# Side-chain swaps in a minibinder for orotate phosphoribosyltransferase

The target is orotate phosphoribosyltransferase from Chlorobium phaeobacteroides.

Target sequence: MNQPPMLDIFRSTGALLEGHFKLTSGRHSNTYFQCAKVLQHPEHLSAVCHKIAAHFSQKGVDTVISPAIGGIVAGTETGRQLGVKTIFAERKDGRMTIRRGFSVAPGEKVLVIEDVITTGGSVQEVIELLKNAGALIIGVGCVVDRSNGKVRLTDDQYAVLSMEVVSYAPEECPLCKEGMPIDAPGSRANQQP

Starting binder: QRRRRERRRAQRQFAEAAVEYLRERAEANRNGGADGDDDDEIEILLDVLQEYLQQFNAAEAAR

Computed backbone of the complex, before any changes:
């Protein structure tokens, strides 16, 4: 079977746009990125998560955990393919927590799944939560690593797609200096009166 | 047979919890959540999880 390169899937679904973008932070970038646009397609969700599950399949994973929100769907499908318990962590009063009757036991072997790693902050908070519970962290898997490997969270870390995405302050944006028209896809500003 | 049914129930319960959480986040965004989640992302993820639940409901009804 011939499978297109993963990058082409991101482009064709609209999950990866190239151009000149104003992000909700106010910063500018040549790249706009939304993993959910890949994951909404069952065939792509299955194929992406198969790569992650295959990487971790012989490592004794007992449980998959994902930080909400973005990691939930990738975690669900990865856990399904590994045949293991799946849970998510959510913020309560700003603090990453395990709720909803979910739990992790001491010695439990846990895989953390995220859709996109940028700074890795949410995943790092989940790792600390797991360590405090006495769990053994098998590794981190993600659909996209936007740091291109510069963010290292665990010894065993796998990304289906790895690339570096840069943003600029508006006054430093080279695309503005080139006069390239700017776009704001998915901006909350579109919802204001 | 029984283990398959139990696994299916656990997956359904997980997906229901995830849907409930995403709905809470969508409500928080409408009530002025400042640095929160992308509304388009929440809608897409809800659709995926609800399709997942529909598949479990259809399989259970078919018995």
């Amino acid at each position: 079977m011939n499978q297109p390169p993963m990058l082409d899937i991101f482009r064709s679904t609209g999950a990866l746009l190239e151009g000149h973008f104003k992000l909700t932070s106010g910063r500018h970038s040549n790249t706009y990125f939304q993993c959910a646009k890949v994951l909404q397609h069952p065939e792509h969700l299955s194929a992406v998560c198969h790569k992650i599950a295959a990487h971790f399949s012989q490592k004794g994973v007992d449980t998959v955990i994902s930080p909400a929100i973005g990691g939930i769907v990738a975690g669900t499908e990865t856990g399904r393919q590994l045949g293991v318990k799946t849970i998510f962590a959510e913020r309560k009063d700003g603090r990453m927590t395990i709720r909803r009757g979910f739990s992790v036991a001491p010695g439990e072997k846990v895989l953390v799944i995220e859709d996109v790693i940028t700074t890795g902050g949410s995943v790092q908070e989940v790792i600390e939560l797991l360590k405090n519970a006495g769990a053994l962290i098998i590794g981190v898997g993600c659909v996209v690593d936007r740091s291109n490997g510069k963010v290292r969270l665990t010894d065993d870390q796998y990304a289906v797609l790895s690339m570096e995405v840069v943003s600029y302050a508006p006054e430093e944006c080279p695309l503005c200096k080139e006069g390239m028209p700017i776009d704001a896809p998915g901006s909350r500003a579109n919802q204001q009166p | 047979q029984r283990r398959r049914r139990e696994r299916r129930r656990a997956q359904r319960q997980f997906a229901e919890a995830a849907v409930e959480y995403l709905r809470e986040r969508a409500e928080a965004n409408r009530n002025g959540g400042a640095d929160g989640d992308d509304d388009d992302e929440i809608e897409i993820l809800l659709d995926v999880l609800q399709e997942y639940l529909q598949q479990f409901n259809a399989a259970e009804a078919a018995r």

Every structure here is a prediction, and every binding outcome is inferred from those predictions rather than measured.

## Design 1: N29Y+D37S

N29Y+D37S is expected to leave affinity about the same. Binder position 29, in helix 1, has no lasting target contact as either asparagine or tyrosine. In the loop, serine gives up the packing of D37 against target I69, apparently at little cost. The starting sequence remains the template, meaning the best design so far, on which the next swaps are made.

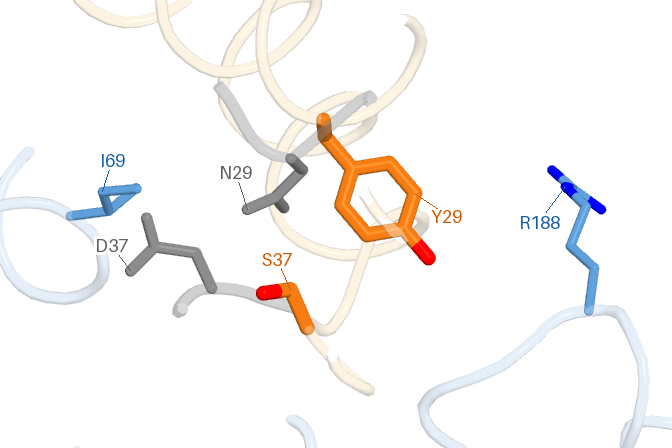
N29Y+D37S with target I69 and R188; old side chains are gray, new ones orange and target residues blue. In every panel, a dashed line is a polar contact in that particular model; the description keeps to bonds found in a majority of the models.

## Design 2: A34G+I42T

For A34G+I42T, the predicted effect is neutral. Loop position 34 only grazes target R188, with or without its methyl group. In helix 2, I42 rests on target I69, which the smaller, more polar threonine hardly reaches. Neither swap is kept.

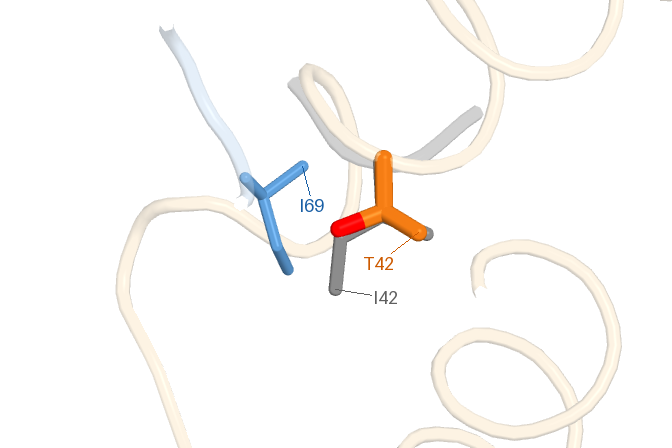
Close-up of I42T with target I69.

## Design 3: Y21E+Y52F

Y21E+Y52F is expected to reduce affinity. Y21 in helix 1 lies across target A68, I69, I72, F88, E90 and R100. Glutamate forms a salt bridge to R100, but loses A68, I69 and I72 and puts a negative charge beside E90. In helix 2, F52 keeps the tyrosine's contacts with target T76 and R80, so position 21 is the likelier culprit. The template stays.

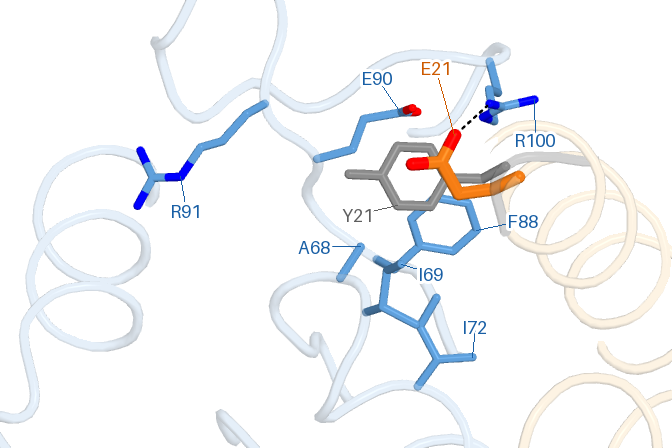
Y21E among target A68, I69, I72, F88, E90 and R100.

## Design 4: R7L+G36P

The predicted effect of R7L+G36P is positive. R7 in helix 1 has no consistent partner, whereas leucine settles against target G83, V84 and K85. A nonpolar side chain plausibly suits this stretch better than a positive charge near a lysine.

Loop position 36 stays marginal, brushing target A189 instead of R188, though proline could help by stiffening the loop. The two effects cannot be separated, and both swaps enter the template.

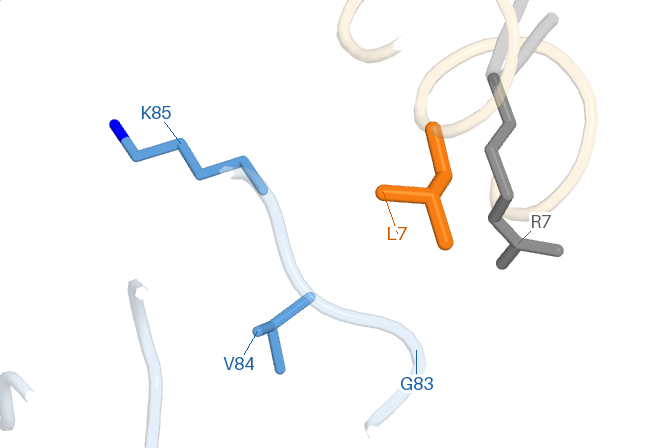
R7L beside target G83, V84 and K85.

## Design 5: I44F

I44F is expected to reduce affinity sharply. I44 in helix 2 fits against target A36 and Q40, while phenylalanine keeps Q40 and trades A36 for L39. Farther away, binder F14, L22 and L49 lose their respective contacts with target F102, I69 and V73, although binder A17 gains some packing. This suggests that the ring is too bulky and shifts how both helices sit. The template keeps I44.

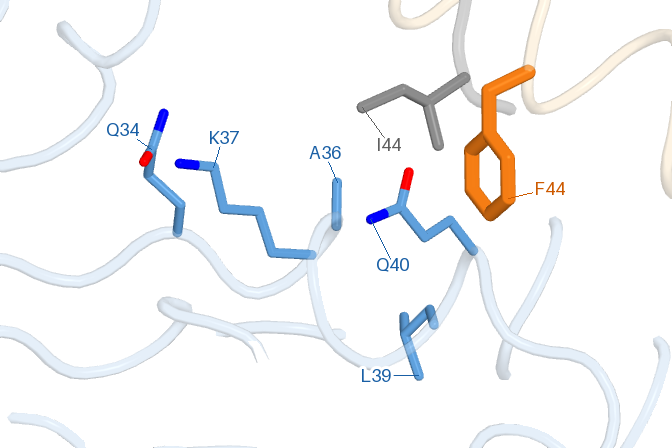
I44F with target A36, L39 and Q40.

## Design 6: Q11H+F14H

With Q11H+F14H, the predicted effect is positive. Both positions are in helix 1. Q11 only skims target R80 and V84 in the template, but H11 hydrogen bonds to the V84 backbone. H14 retains the phenylalanine's packing on target T76, T86, I87 and F88, loses F102, and adds hydrogen bonds to T76 and the T86 backbone.

Histidine offers a flat ring with polar nitrogens, which probably suits a surface where side chains and accessible backbone lie together. The pair is carried forward, with the credit undivided.

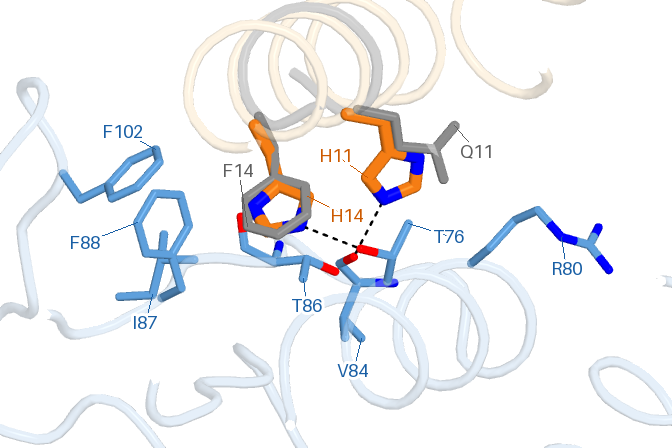
Q11H+F14H with target T76, V84, T86, I87, F88 and F102.

## Design 7: A10N

A10N is expected to enhance affinity. Alanine at this helix 1 position makes no regular target contact. Asparagine reaches far enough to lie against target K85 and hydrogen bond to the backbone of T86. Binder H14 loses its own bond to that backbone, so the benefit may come from the added packing or a better placed bond. N10 joins the template.

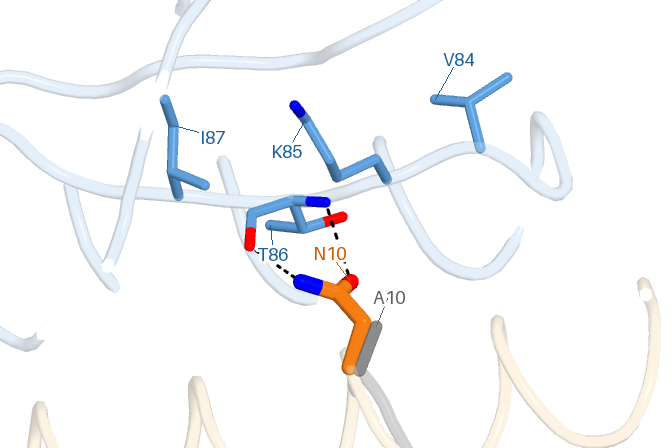
A10N next to target K85 and T86.

## Design 8: Y21F

Removing a hydroxyl with Y21F makes no appreciable difference to predicted affinity. Phenylalanine covers target A68, I69, F88, E90 and R100 as tyrosine does, and also touches I72, which Y21 no longer reaches in this template. The ring therefore seems to do most of the work. Y21 stays.

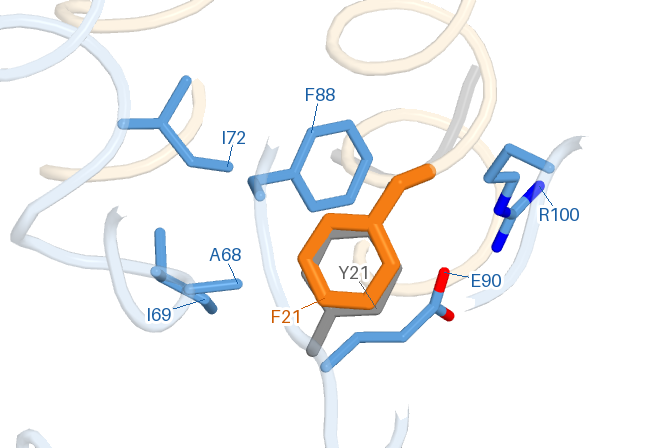
Y21F against target A68, I69, I72, F88, E90 and R100.

## Design 9: D40E+F56W

The predicted effect of D40E+F56W is positive. Neither of the old helix 2 residues holds a contact with the target. Glutamate, one methylene longer than aspartate, forms a salt bridge with target K37, and the larger tryptophan ring packs on target R80. Both look like gains from extra reach, though either could dominate. Binder H14 also picks up target F102 while losing its hydrogen bond to T76. This becomes the template.

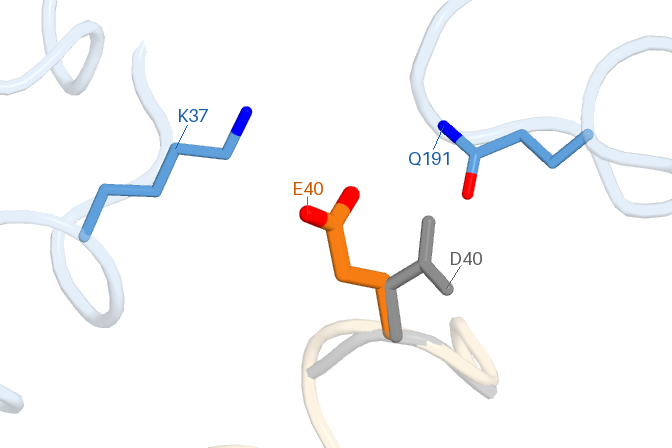
D40E with target K37 and Q191.

## Design 10: Y21F+L49M

Y21F+L49M is expected to have little effect on affinity. F21 again adds target I72 to the tyrosine's contacts. In helix 2, methionine keeps the packing of L49 on target I72 and V73 and extends to T76. This patch appears to accept either nonpolar side chain, and the template is unchanged.

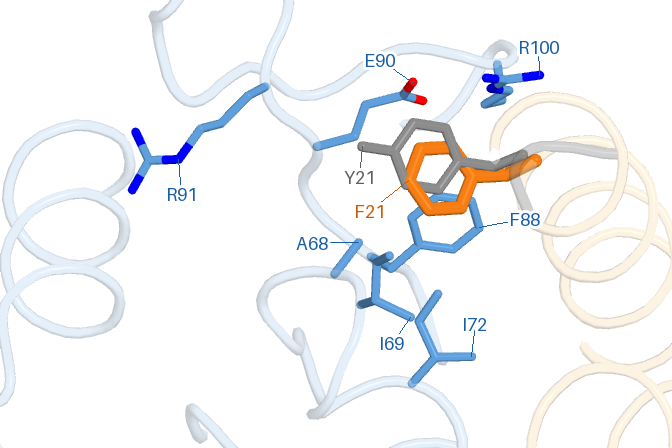
Y21F with target A68, I69, I72, F88, E90 and R100.

## Design 11: Q13E+Y21F

Predicted affinity holds about level with Q13E+Y21F. Position 13 in helix 1 is only just in reach of target F102 as either residue, and the new charge finds no partner. F21 preserves the ring's packing and adds target I72. Neither swap is adopted.

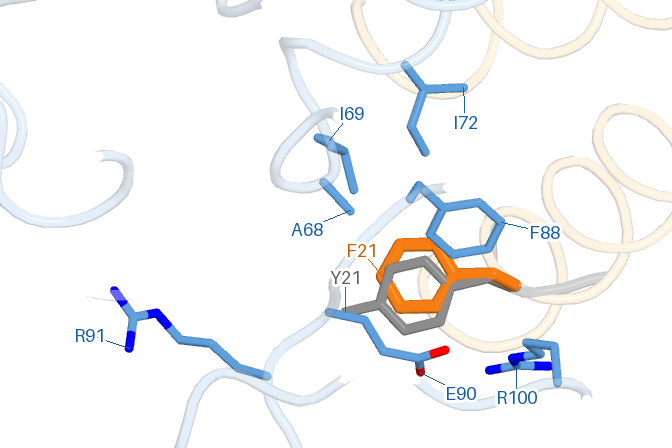
Y21F and nearby target residues, including I69, I72 and F88.

## Design 12: Y21K+D39Y

For Y21K+D39Y, the predicted effect is negative. Lysine still lies along target A68, I69 and F88 and forms a salt bridge with E90, but brings its charge close to R100. This mirrors Y21E: with opposite charges flanking the site, either sign meets a like charge, and both swaps sacrifice the ring.

In helix 2, Y39 packs on and hydrogen bonds to target R188, where D39 had no partner. Binder W56, meanwhile, loses target R80. The blame cannot be assigned firmly, and the template stays.

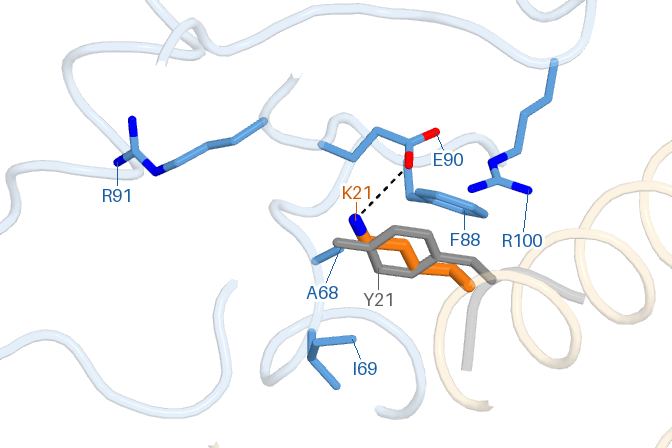
Y21K with target A68, I69, F88, E90 and R100.

## Design 13: A18P+E24R

A18P+E24R is expected to reduce affinity greatly. Proline still touches target I72 and F88 as A18 does, but it lacks a backbone NH and probably distorts helix 1. Consistent with that, neighboring A17 loses target R100 and F102. Further along the helix, E24R removes the salt bridge to target R100, and the arginine finds no replacement. Either swap could be costly, and both are dropped.

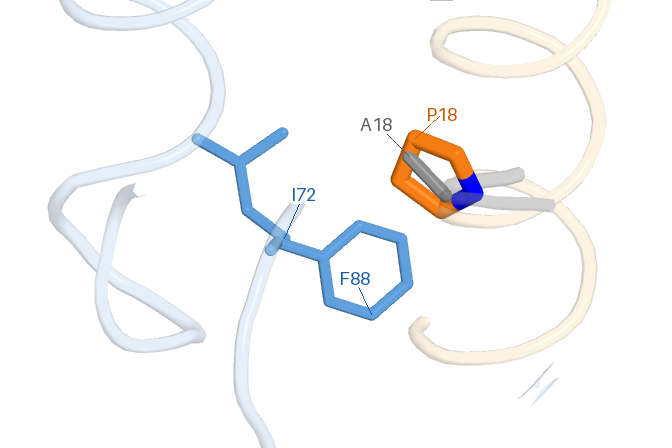
A18P beside target I72 and F88.

## Design 14: Y21F

Y21F alone, now on the template containing E40 and W56, again has a neutral predicted effect. The ring holds its contacts and adds target I72. Around target I69, binder R25 comes into contact while D37 and E41 slip away. The template retains tyrosine.

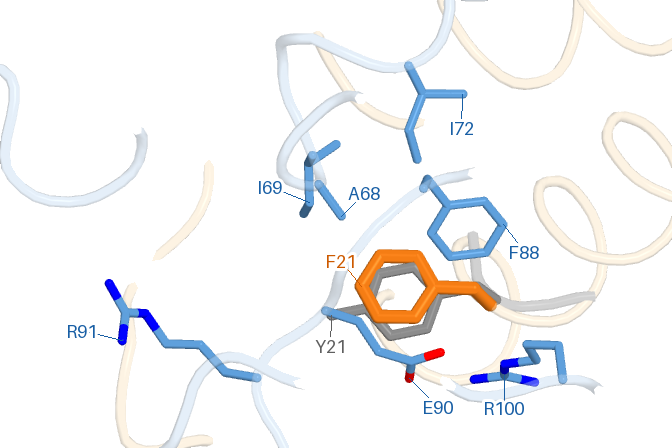
Y21F with target A68, I69, I72, F88, E90 and R100.

## Design 15: N10Q+H14T

The predicted effect is negative for N10Q+H14T. Q10 reproduces the asparagine's packing on target K85 and its bond to the T86 backbone. T14 also bonds to that backbone, but no longer reaches target T76 or I87. Binder A17 and W56 lose target F102 and R80, respectively. Losing the ring at position 14 is the more plausible cause, though it is not tested alone. N10 and H14 stay.

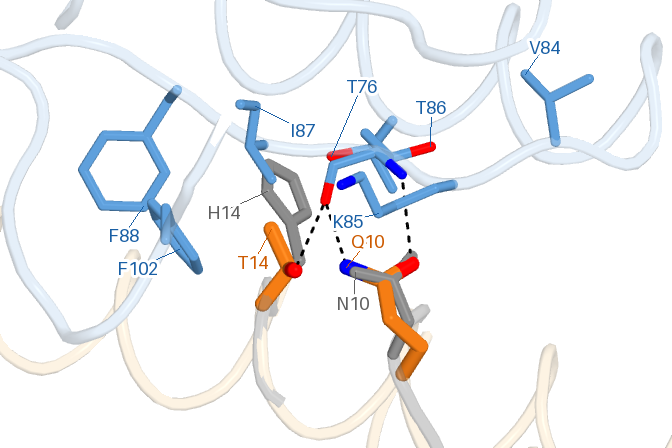
N10Q+H14T with target T76, K85, T86, I87, F88 and F102.

## Design 16: I42T

On its own, I42T is expected to reduce affinity. Both residues only graze target I69 in this template, so the local contacts do not explain the result. Binder A18, D37 and E41 lose their respective packing on target I72, I69 and Q34, while other contacts form, hinting at an indirect shift. The same swap was neutral alongside A34G in the starting sequence, so its cost seems to depend on context. I42 stays.

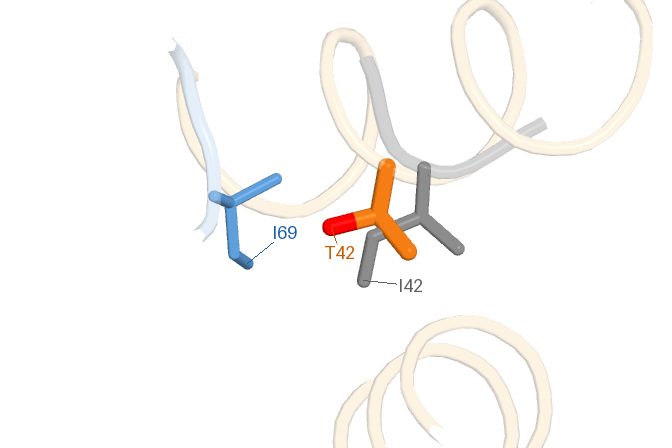
I42T near target I69.

## The best design

Design 9 is the best overall, carrying R7L+A10N+Q11H+F14H+G36P+D40E+F56W. It is expected to bind far better than the starting sequence, and its interface is predicted with confidence.

Final binder: QRRRRELRRNHRQHAEAAVEYLRERAEANRNGGADPDDDEEIEILLDVLQEYLQQWNAAEAAR

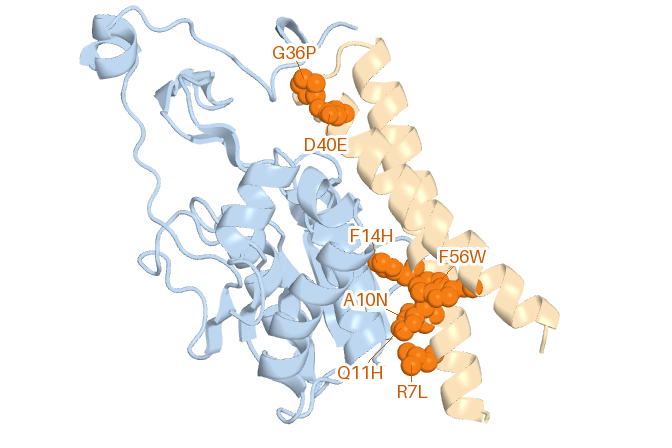
The final complex, with the target pale blue, the binder pale orange and side chains that differ from the start as orange spheres.

## What this target wants from a binder

Along helix 1, the predictions favor a nonpolar residue at binder position 7 against target G83 and V84, followed by side chains that can hydrogen bond to the target's backbone: N10 to T86 and H11 to V84. They favor a ring at position 14, where histidine spans target T76, I87, F88 and F102. Position 21 does best with an uncharged aromatic, either tyrosine or phenylalanine. Small A17 and A18 lie against target F88, and E24 pairs with target R100.

Along helix 2, the favored design places the aliphatic binder residues I44, L45, V48 and L49 over target A36, Q40, I69, I72 and V73, with methionine tolerated at 49. Binder Y52 packs on target T76 and hydrogen bonds to E77. Longer side chains at the ends, E40 and W56, reach target K37 and R80.

The predictions argue most directly against phenylalanine at binder position 44 and, in the final context, threonine at 42. From paired swaps, they also caution against either charge at 21, a small residue at 14, proline at 18 and a positive charge at 24.